# Shaping a nanobody against an RHS repeat protein

Our target is an RHS repeat protein from Leptolyngbya sp. SIO1E4, possibly a single domain of it. The site spans strands and loops, where tyrosines and aliphatic side chains lie among charged ones.

Target sequence: MFTRTEYTRDGRIKARIDERGNPTEYRYDAVGHLTEMIYADDTPNNLSDKPRMTVTYDAAGRRMAETDALGYTTRYLYEELGRVTETHFL

The starting binder, a 120-residue nanobody: QVQLQESGGGLVQAGGSLRLSCAASGSNPMILEMGWYRQAPGKQRELVAHSPGAPKPKYADSVKGRFTISRDNAKNTVYLQMNSLKPEDTAVYYCNALALDTPNALGDYWGQGTQVTVSS

A model of the two together, with the target as the first chain:
């Protein structure tokens, strides 16, 4: 059991390839924050059907929300020193 | 800045069970993928169980049906339930996670390991 890792030109993880050749893919916004993780599965090459999670960020670059592959969203509120003050499970 | 701490190791007789825990700490850590590895003296570290975060975890053939990986996202904690333990399961067990923490981008993190010893 092993994986192979592919990298973007600027050195971020682009994909991890499982022993069957199925990739988990990692997508980033323009400033380099992870916005999407598209999970490996055993089905066809159509990305529209693959499970994924997404992440959004606030203006300060802090993780504002993530939505898991089942569609459940978690949101975070921060105080001025950047510590989480509230976590909302939606 | 994500730190992983394993616990739950120890000495157990063959046929027994242990549950390993791996707690993630940091500013606001999110575990994306996680795995358990083990290393016996004089041997290479080997993958035991891998959870890619979505559906099916994967297991080494030597542990299938006996070990179960799971996670509790509210506690930022991942588990390895080890049943029907055998002396050949004796090793240091390491937690590994691909995780995201504010303000960092994606990082690959390792725990310090917990000893599991299975006596006959």
């Amino acid at each position: 059991m092993f994986t192979r890792t592919e990298y973007t030109r600027d050195g971020r993880i682009k994909a991890r390839i499982d022993e069957r050749g199925n990739p988990t893919e990692y997508r980033y916004d323009a400033v380099g924050h992870l916005t999407e993780m598209i999970y490996a599965d055993d089905t066809p090459n159509n990305l529209s059907d693959k499970p994924r999670m997404t992440v959004t960020y606030d203006a300060a670059g802090r993780r504002m929300a993530e939505t898991d592959a089942l569609g459940y969203t978690t949101r975070y509120l921060y105080e001025e020193l950047g510590r989480v003050t509230e976590t909302h499970f939606l | 800045q994500v730190q992983l701490q394993e616990s739950g190791g120890g000495l157990v007789q063959a046929g027994g069970s242990l549950r390993l825990s791996c707690a993630a700490s940091g500013s606001n850590p999110m575990i994306l993928e996680m795995g358990w590895y083990r290393q016996a003296p004089g041997k290479q570290r080997e993958l035991v169980a891998h959870s890619p975060g979505a559906p099916k975890p994967k297991y080494a053939d030597s542990v299938k049906g006996r070990f179960t990986i799971s996670r509790d996202n509210a506690k930022n904690t991942v588990y390895l339930q080890m049943n029907s333990l055998k002396p050949e399961d004796t090793a240091v067990y390491y937690c590994n996670a691909l995780a995201l923490d504010t303000p960092n981008a994606l990082g690959d993190y390792w725990g310090q390991g917990t000893q599991v010893t299975v006596s006959s």

Numbering is sequential along each chain and follows no antibody scheme. Every structure and outcome here is computed, with no experiment to confirm it. Each round makes changes to the parent, the best design so far, in the binding loops CDR1, CDR2 or CDR3.

## Round 1: L32R and L106F

Binder L32 in CDR1 rests against target M37 and M53, and L106 in CDR3 against target I13. Do arginine and phenylalanine here raise binding?

They don't; predicted binding falls. R32 keeps target M37 and hydrogen-bonds to Y39 but leaves M53, while F106 moves to target Y26 and L34. Binder E33 loses its hydrogen bond to target Y26. A charge may suit the methionine patch poorly, though either change could be responsible.

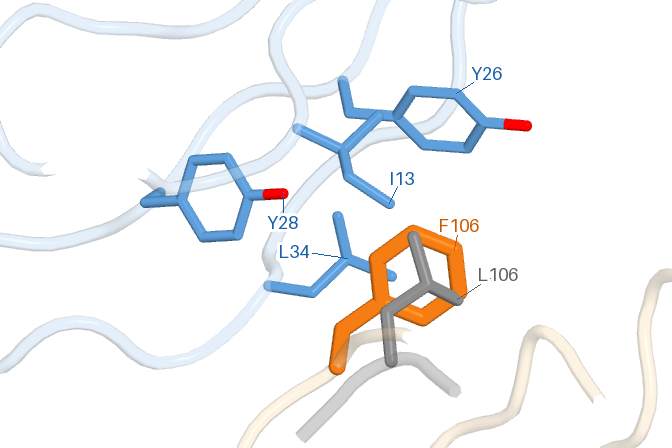
L106F beside target I13, Y26 and L34, with the old side chain gray, the new one orange and target residues blue. These views use one predicted model apiece and draw its polar contacts as dashes; the text follows the consensus of the predictions, so the two can differ.

## Round 2: A54P and P103A

Binder A54 in CDR2 touches target Y39, while P103 in CDR3 has no steady contact. Does adding one proline and removing another give the target a stronger partner?

No, a weaker one is predicted. P54 touches target Y39 and A69, A103 grazes target H33, and binder N104 gains a hydrogen bond to target R63. These contacts don't explain the decline.

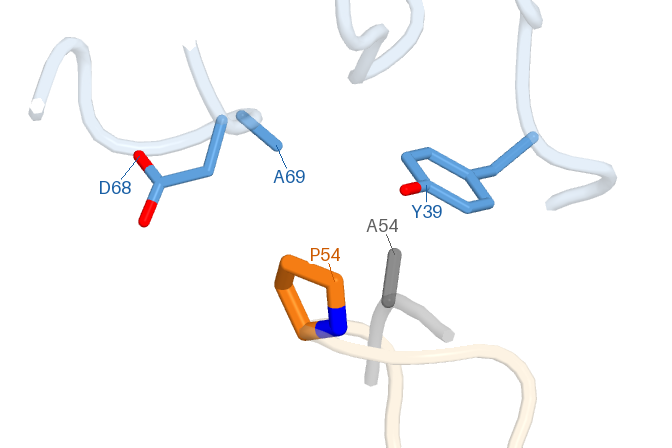
A54P beside target Y39, D68 and A69.

## Round 3: N28Y, P52G and D101K

Binder N28 in CDR1 makes a backbone hydrogen bond to target R63, hydrogen-bonds to Y78 and lies against Y76 and V84. In CDR2, P52 brushes target M37 and Y39; in CDR3, D101 has no steady contact. If we swap all three, does the binder hold on any differently?

Yes, its predicted hold is far weaker, and it cannot be placed reliably on the target. We therefore have no new contacts to read and cannot divide the blame.

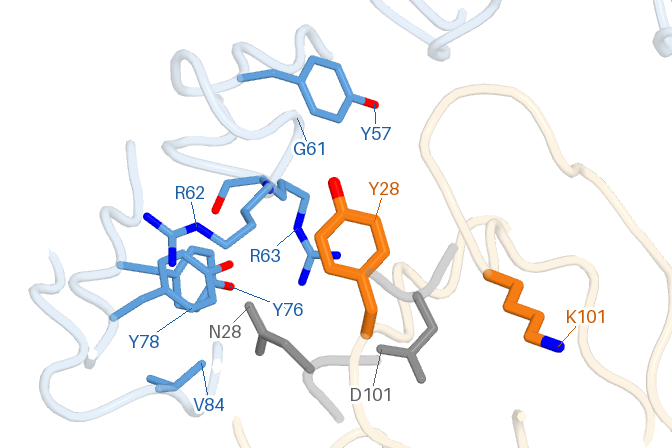
N28Y and D101K, with the variant laid onto the parent's pose, near target R63, Y76 and Y78.

## Round 4: S27L and D101I

Neither binder S27 in CDR1 nor D101 steadily touches the target. What would you expect two hydrophobic replacements to do to binding?

Probably weaken it, according to the prediction. Neither finds a lasting contact, and binder N28 loses target Y76, Y78 and V84, although it adds a hydrogen bond to R63. The changes may disturb the loops without burying the new greasy surface.

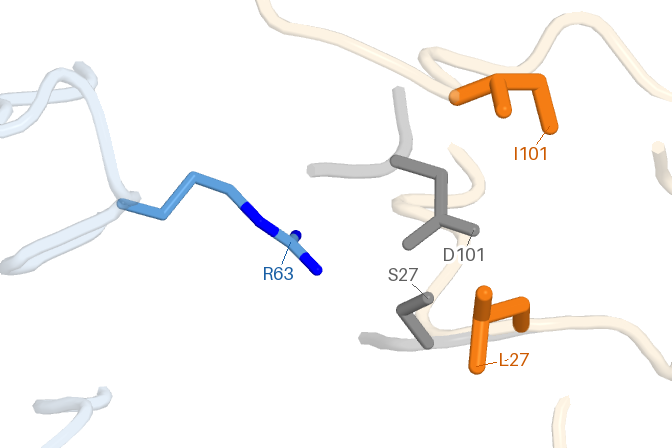
S27L and D101I with target R63.

## Round 5: N28Y

Binder N28, which meets target R63, Y76, Y78 and V84, now changes alone. Does tyrosine raise binding?

It doesn't; it lowers predicted binding. Y28 only skims target Y57 and R63, and new contacts from binder P103 to target H33 and L34 don't compensate. The small amide probably fits a hydrogen-bonding geometry that the long ring cannot.

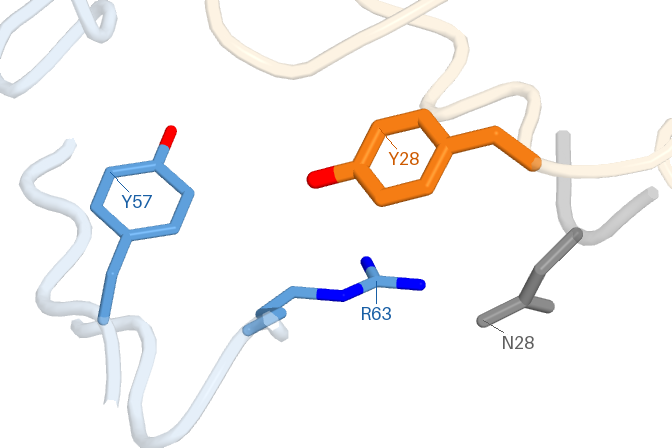
N28Y, with the old binder laid onto the new pose, near target Y57 and R63.

## Round 6: P52W

Binder P52 only just reaches target M37 and Y39. Does a large tryptophan make the nanobody a stronger partner?

No, the computed partner is weaker. W52 settles against target Y39, but binder A54 loses that same residue and binder N28 loses target Y76. The ring seems to displace a contact in making its own.

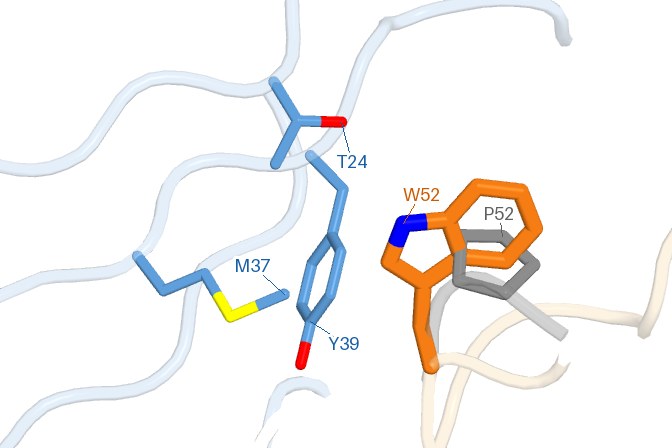
P52W beside target T24, M37 and Y39.

## Round 7: G53N and D108E

Binder G53 in CDR2 grazes target Y39, and D108 in CDR3 forms a salt bridge with target R16. With asparagine and glutamate swapped in, does the hold differ?

Yes, the modelled hold loosens. N53 lies against target Y39 and M53, and E108 keeps the bridge, but binder N28 loses its hydrogen bond to target Y78. Glycine's backbone freedom may matter, though neither change is tested alone.

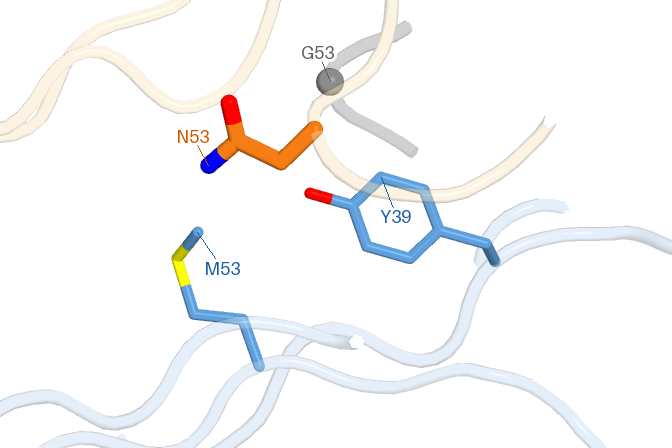
G53N beside target Y39 and M53.

## Round 8: L98M

Binder L98 in CDR3 sits against target R16 and Y26. What should methionine do to binding, if anything?

It is expected to weaken it. M98 keeps both partners, while binder M30 gains target V55 and binder N28 loses target Y76. The contacts say little, but branched leucine may fill this space at less cost than a flexible methionine.

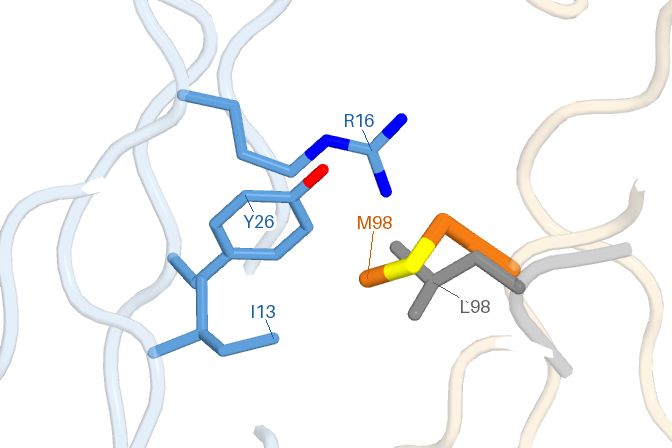
L98M beside target I13, R16 and Y26.

## Round 9: M30L and N104G

Binder M30 in CDR1 contacts target M53, R63 and E66, while N104 in CDR3 has no steady partner. Do leucine and glycine raise binding?

They do in the prediction, and both carry forward into a new parent. L30 keeps target R63 and E66, and G104 forms a backbone-to-backbone hydrogen bond with target L34. Binder L98, L100 and P103 gain target I13, R63 and H33 respectively, although binder D108 loses its salt bridge. Glycine may let CDR3 lie closer, but the credit belongs to the pair.

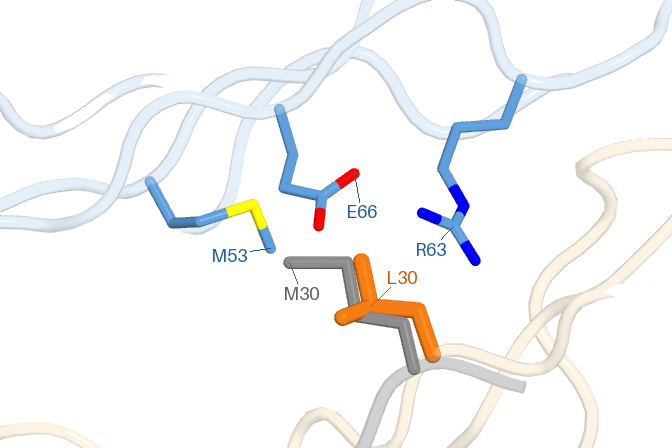
M30L beside target M53, R63 and E66.

## Round 10: N28Y

In this parent, binder N28 still meets target R63, Y76, Y78 and V84. Does tyrosine give the target a stronger partner in this setting?

No, a weaker one is predicted. Y28 keeps target V84 and the backbone bond to R63, but gives up Y76 and the hydrogen bond to Y78, which plausibly accounts for the cost.

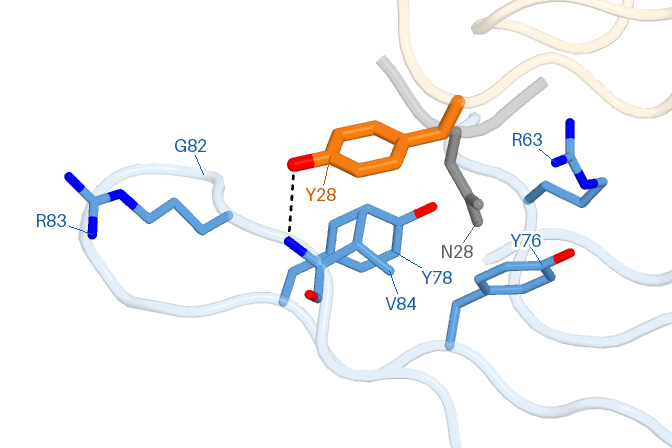
N28Y among target R63, Y76, Y78 and V84.

## Round 11: A105N

Binder A105 in CDR3 lightly touches target G32 and H33. If we swap in asparagine, does the binder hold on differently?

Not really; the predicted hold is about the same, and the parent stays. N105 makes the same glancing contacts, suggesting a position at the edge of the interface.

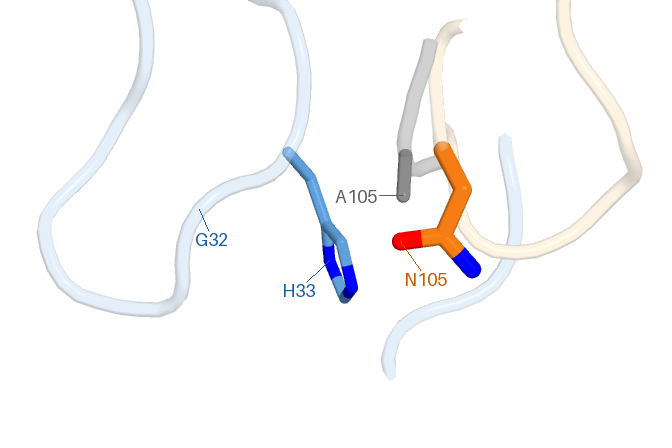
A105N beside target G32 and H33.

## Round 12: K56D, K58Y and P103R

In the binder's CDR2, K56 has no steady contact and K58 forms salt bridges with target D18 and E19. Binder P103 rests on target H33. What would you expect these three changes to do?

Probably strengthen binding, the prediction says, and all three join the parent. Y58 lies against target R20, R103 hydrogen-bonds to the backbone of target A60, and D56 has no steady partner. Binder D101 gains a backbone hydrogen bond to target R63, while binder E33 trades its salt bridge with target R16 for simple packing. Aromatic rings pair well with arginine, and a long arginine can reach backbone oxygens, so either loop could supply the gain.

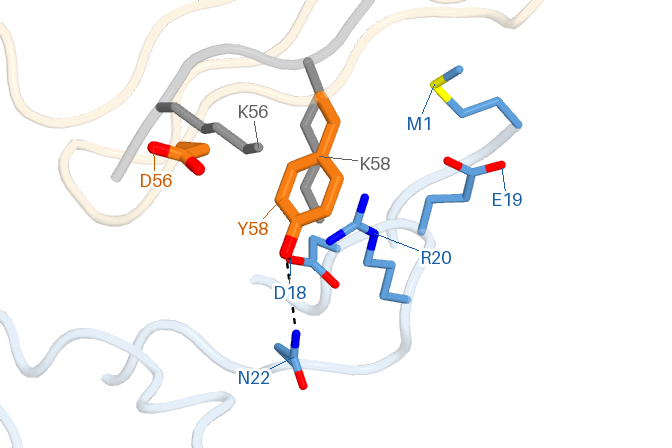
K58Y and K56D near target D18, E19 and R20.

## Round 13: L32E and L98R

Binder L32 covers target M37 and M53, and binder L98 covers target R16 and Y26. Does putting charges here raise binding?

It doesn't; predicted binding drops sharply, and no dependable pose emerges. Chemistry offers a guess: glutamate would shed water to sit among methionines, and arginine would face the positive charge of target R16.

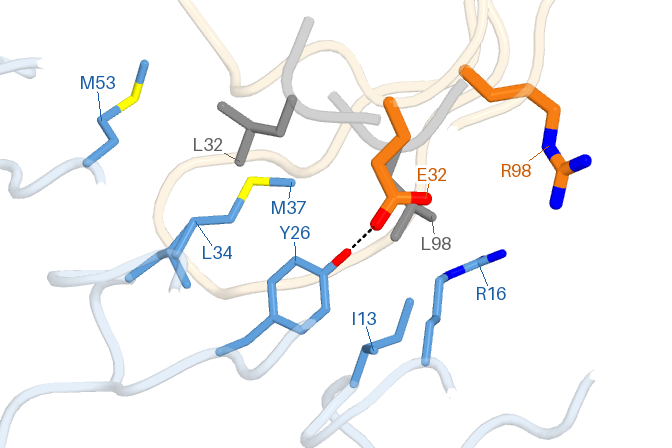
L32E and L98R with target R16, Y26, M37 and M53.

## Round 14: N28Y

With the other loops altered, binder N28 retains target R63, Y76, Y78 and V84. Is the tyrosine variant a stronger partner than this parent?

No, it is computed to be weaker. Y28 keeps all those contacts except the hydrogen bond to target Y78. Binder T102 also loses its bond to that tyrosine, while binder L30 loses target R63 and binder D108 its bridge to target R16. In all three backgrounds, N28Y alone removes its own bond to target Y78, making that a likely common cause.

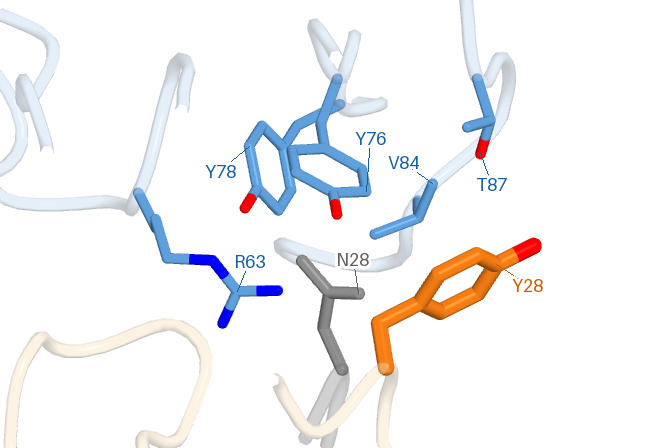
N28Y beside target R63, Y76, Y78 and V84.

## Round 15: P52I

Binder P52 has no steady target contact in this parent. Does swapping in isoleucine alter the hold?

Not really; the modelled hold is about as before, so proline stays. I52 reaches target Y39 and binder E33 regains its salt bridge with target R16, but binder L30 loses target M53. Gains and losses may cancel.

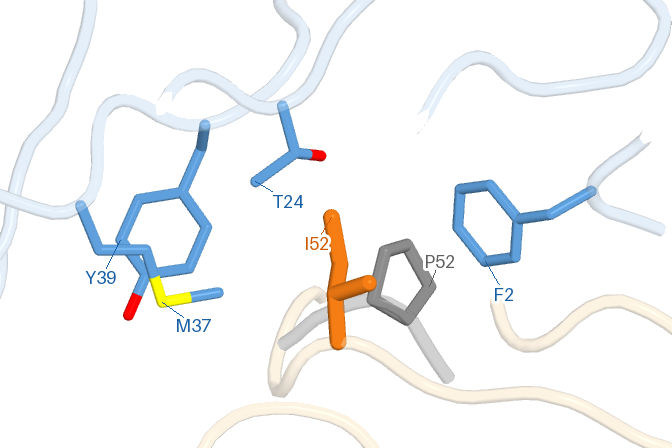
P52I beside target T24, M37 and Y39.

## Round 16: L30W, L100P and D101E

Binder L30 touches target M53, R63 and E66. In CDR3, L100 lies against target L34, V55 and R63, and binder D101 makes a backbone hydrogen bond to that arginine. What do you expect from changing all three?

The prediction is much weaker binding, with no trustworthy placement on the target. Tryptophan may crowd the area around target R63, and proline may bend CDR3 away from it, but the separate effects are unknown.

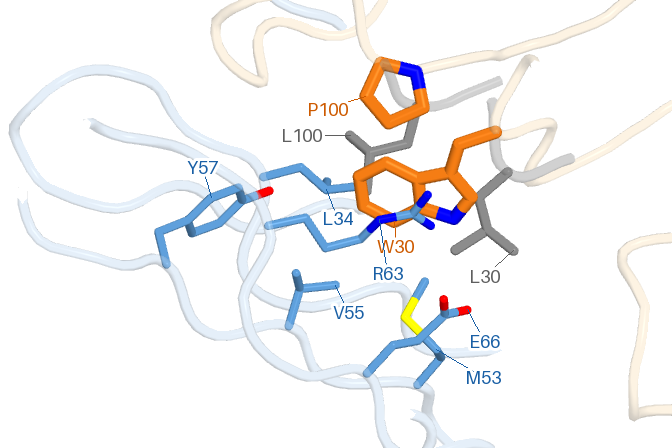
L30W and L100P with target L34, M53, V55, R63 and E66.

## Round 17: G53L and D101T

Binder G53 brushes target Y39, and binder D101 bonds through its backbone to target R63. Do leucine and threonine raise binding?

They don't; they lower it in the prediction. Both positions keep their contacts, but binder N28, L30 and E33 lose target Y78, R63 and R16 respectively. As in round 7, replacing G53 accompanies loss of the bond to target Y78, hinting at an indirect shift, though again a second change is present.

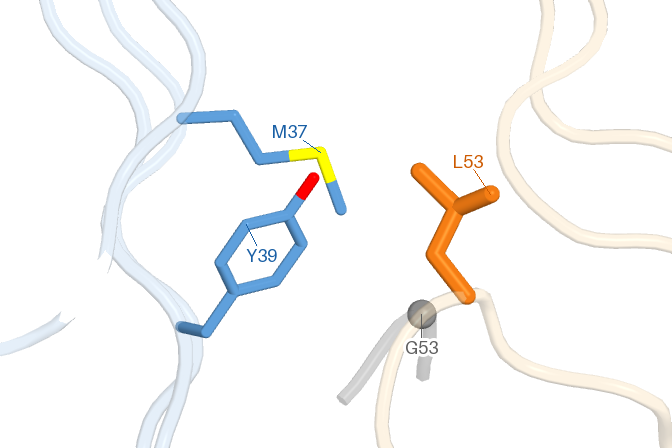
G53L beside target M37 and Y39.

## Round 18: T102S

Binder T102 in CDR3 pairs backbone to backbone with target R63 and hydrogen-bonds to target Y78. Does serine, a methyl group smaller, give the target a stronger partner?

Yes, a stronger one is predicted, and the change is kept. S102 retains the backbone pairing and now rests against target Y78 without the hydrogen bond. Binder R103 comes close to the like-charged target R62. These contacts don't explain the gain, though losing the methyl may ease a tight fit.

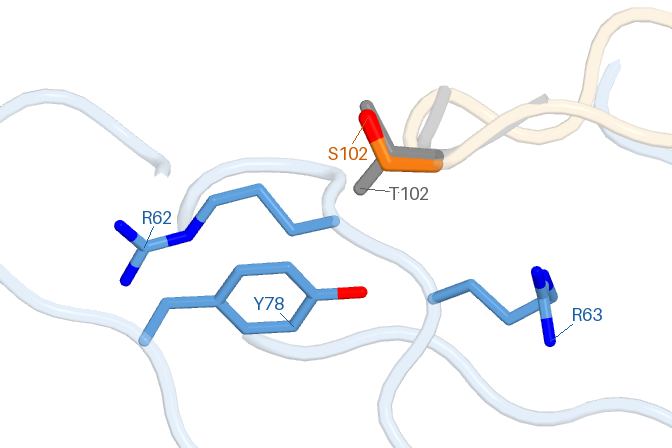
T102S beside target R62, R63 and Y78.

## What this target wants from a binder

The best design carries M30L, K56D, K58Y, T102S, P103R and N104G. It is predicted to bind far better than the start, with a confidently modelled interface.

Its sequence: QVQLQESGGGLVQAGGSLRLSCAASGSNPLILEMGWYRQAPGKQRELVAHSPGAPDPYYADSVKGRFTISRDNAKNTVYLQMNSLKPEDTAVYYCNALALDSRGALGDYWGQGTQVTVSS

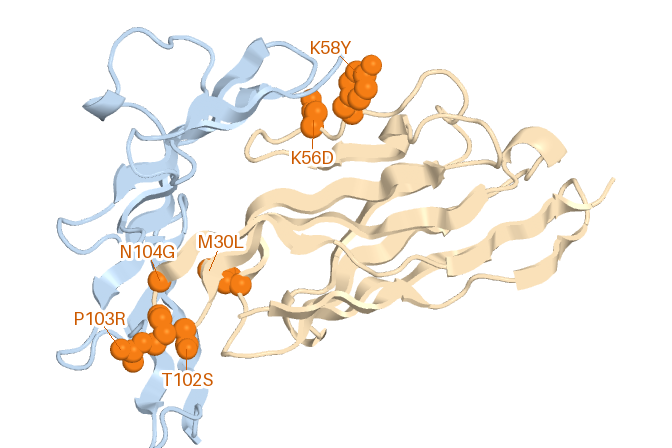
The whole final complex, with the target pale blue, the binder pale orange and side chains that differ from the start as orange spheres.

The predictions favor a small polar asparagine at binder position 28, bonding to target R63 and Y78. They favor leucines at binder positions 30, 32, 98 and 100, which together cover target methionines M37 and M53, Y26, and arginines R16 and R63. Beside these, binder E33 hydrogen-bonds to target Y26 and binder D108 pairs with target R16.

In CDR3, the favored arrangement has small residues, S102 and G104, bonding backbone to backbone with target R63 and L34, while binder R103 reaches target A60. In CDR2, it keeps G53 and sets aromatic Y58 against target M1, E19 and R20, with the backbone of binder D56 also bonding to that arginine. Of the retained changes, only T102S is tested alone; the others earn their places in groups.

The predictions argue against tyrosine at binder position 28, tryptophan at 52 and methionine at 98. Less directly, through combined changes, they discourage charges at 32 and 98, great bulk at 30, proline at 100 and hydrophobic side chains with nothing to touch. An added contact is often not enough, so judge each change by what the rest of the interface keeps.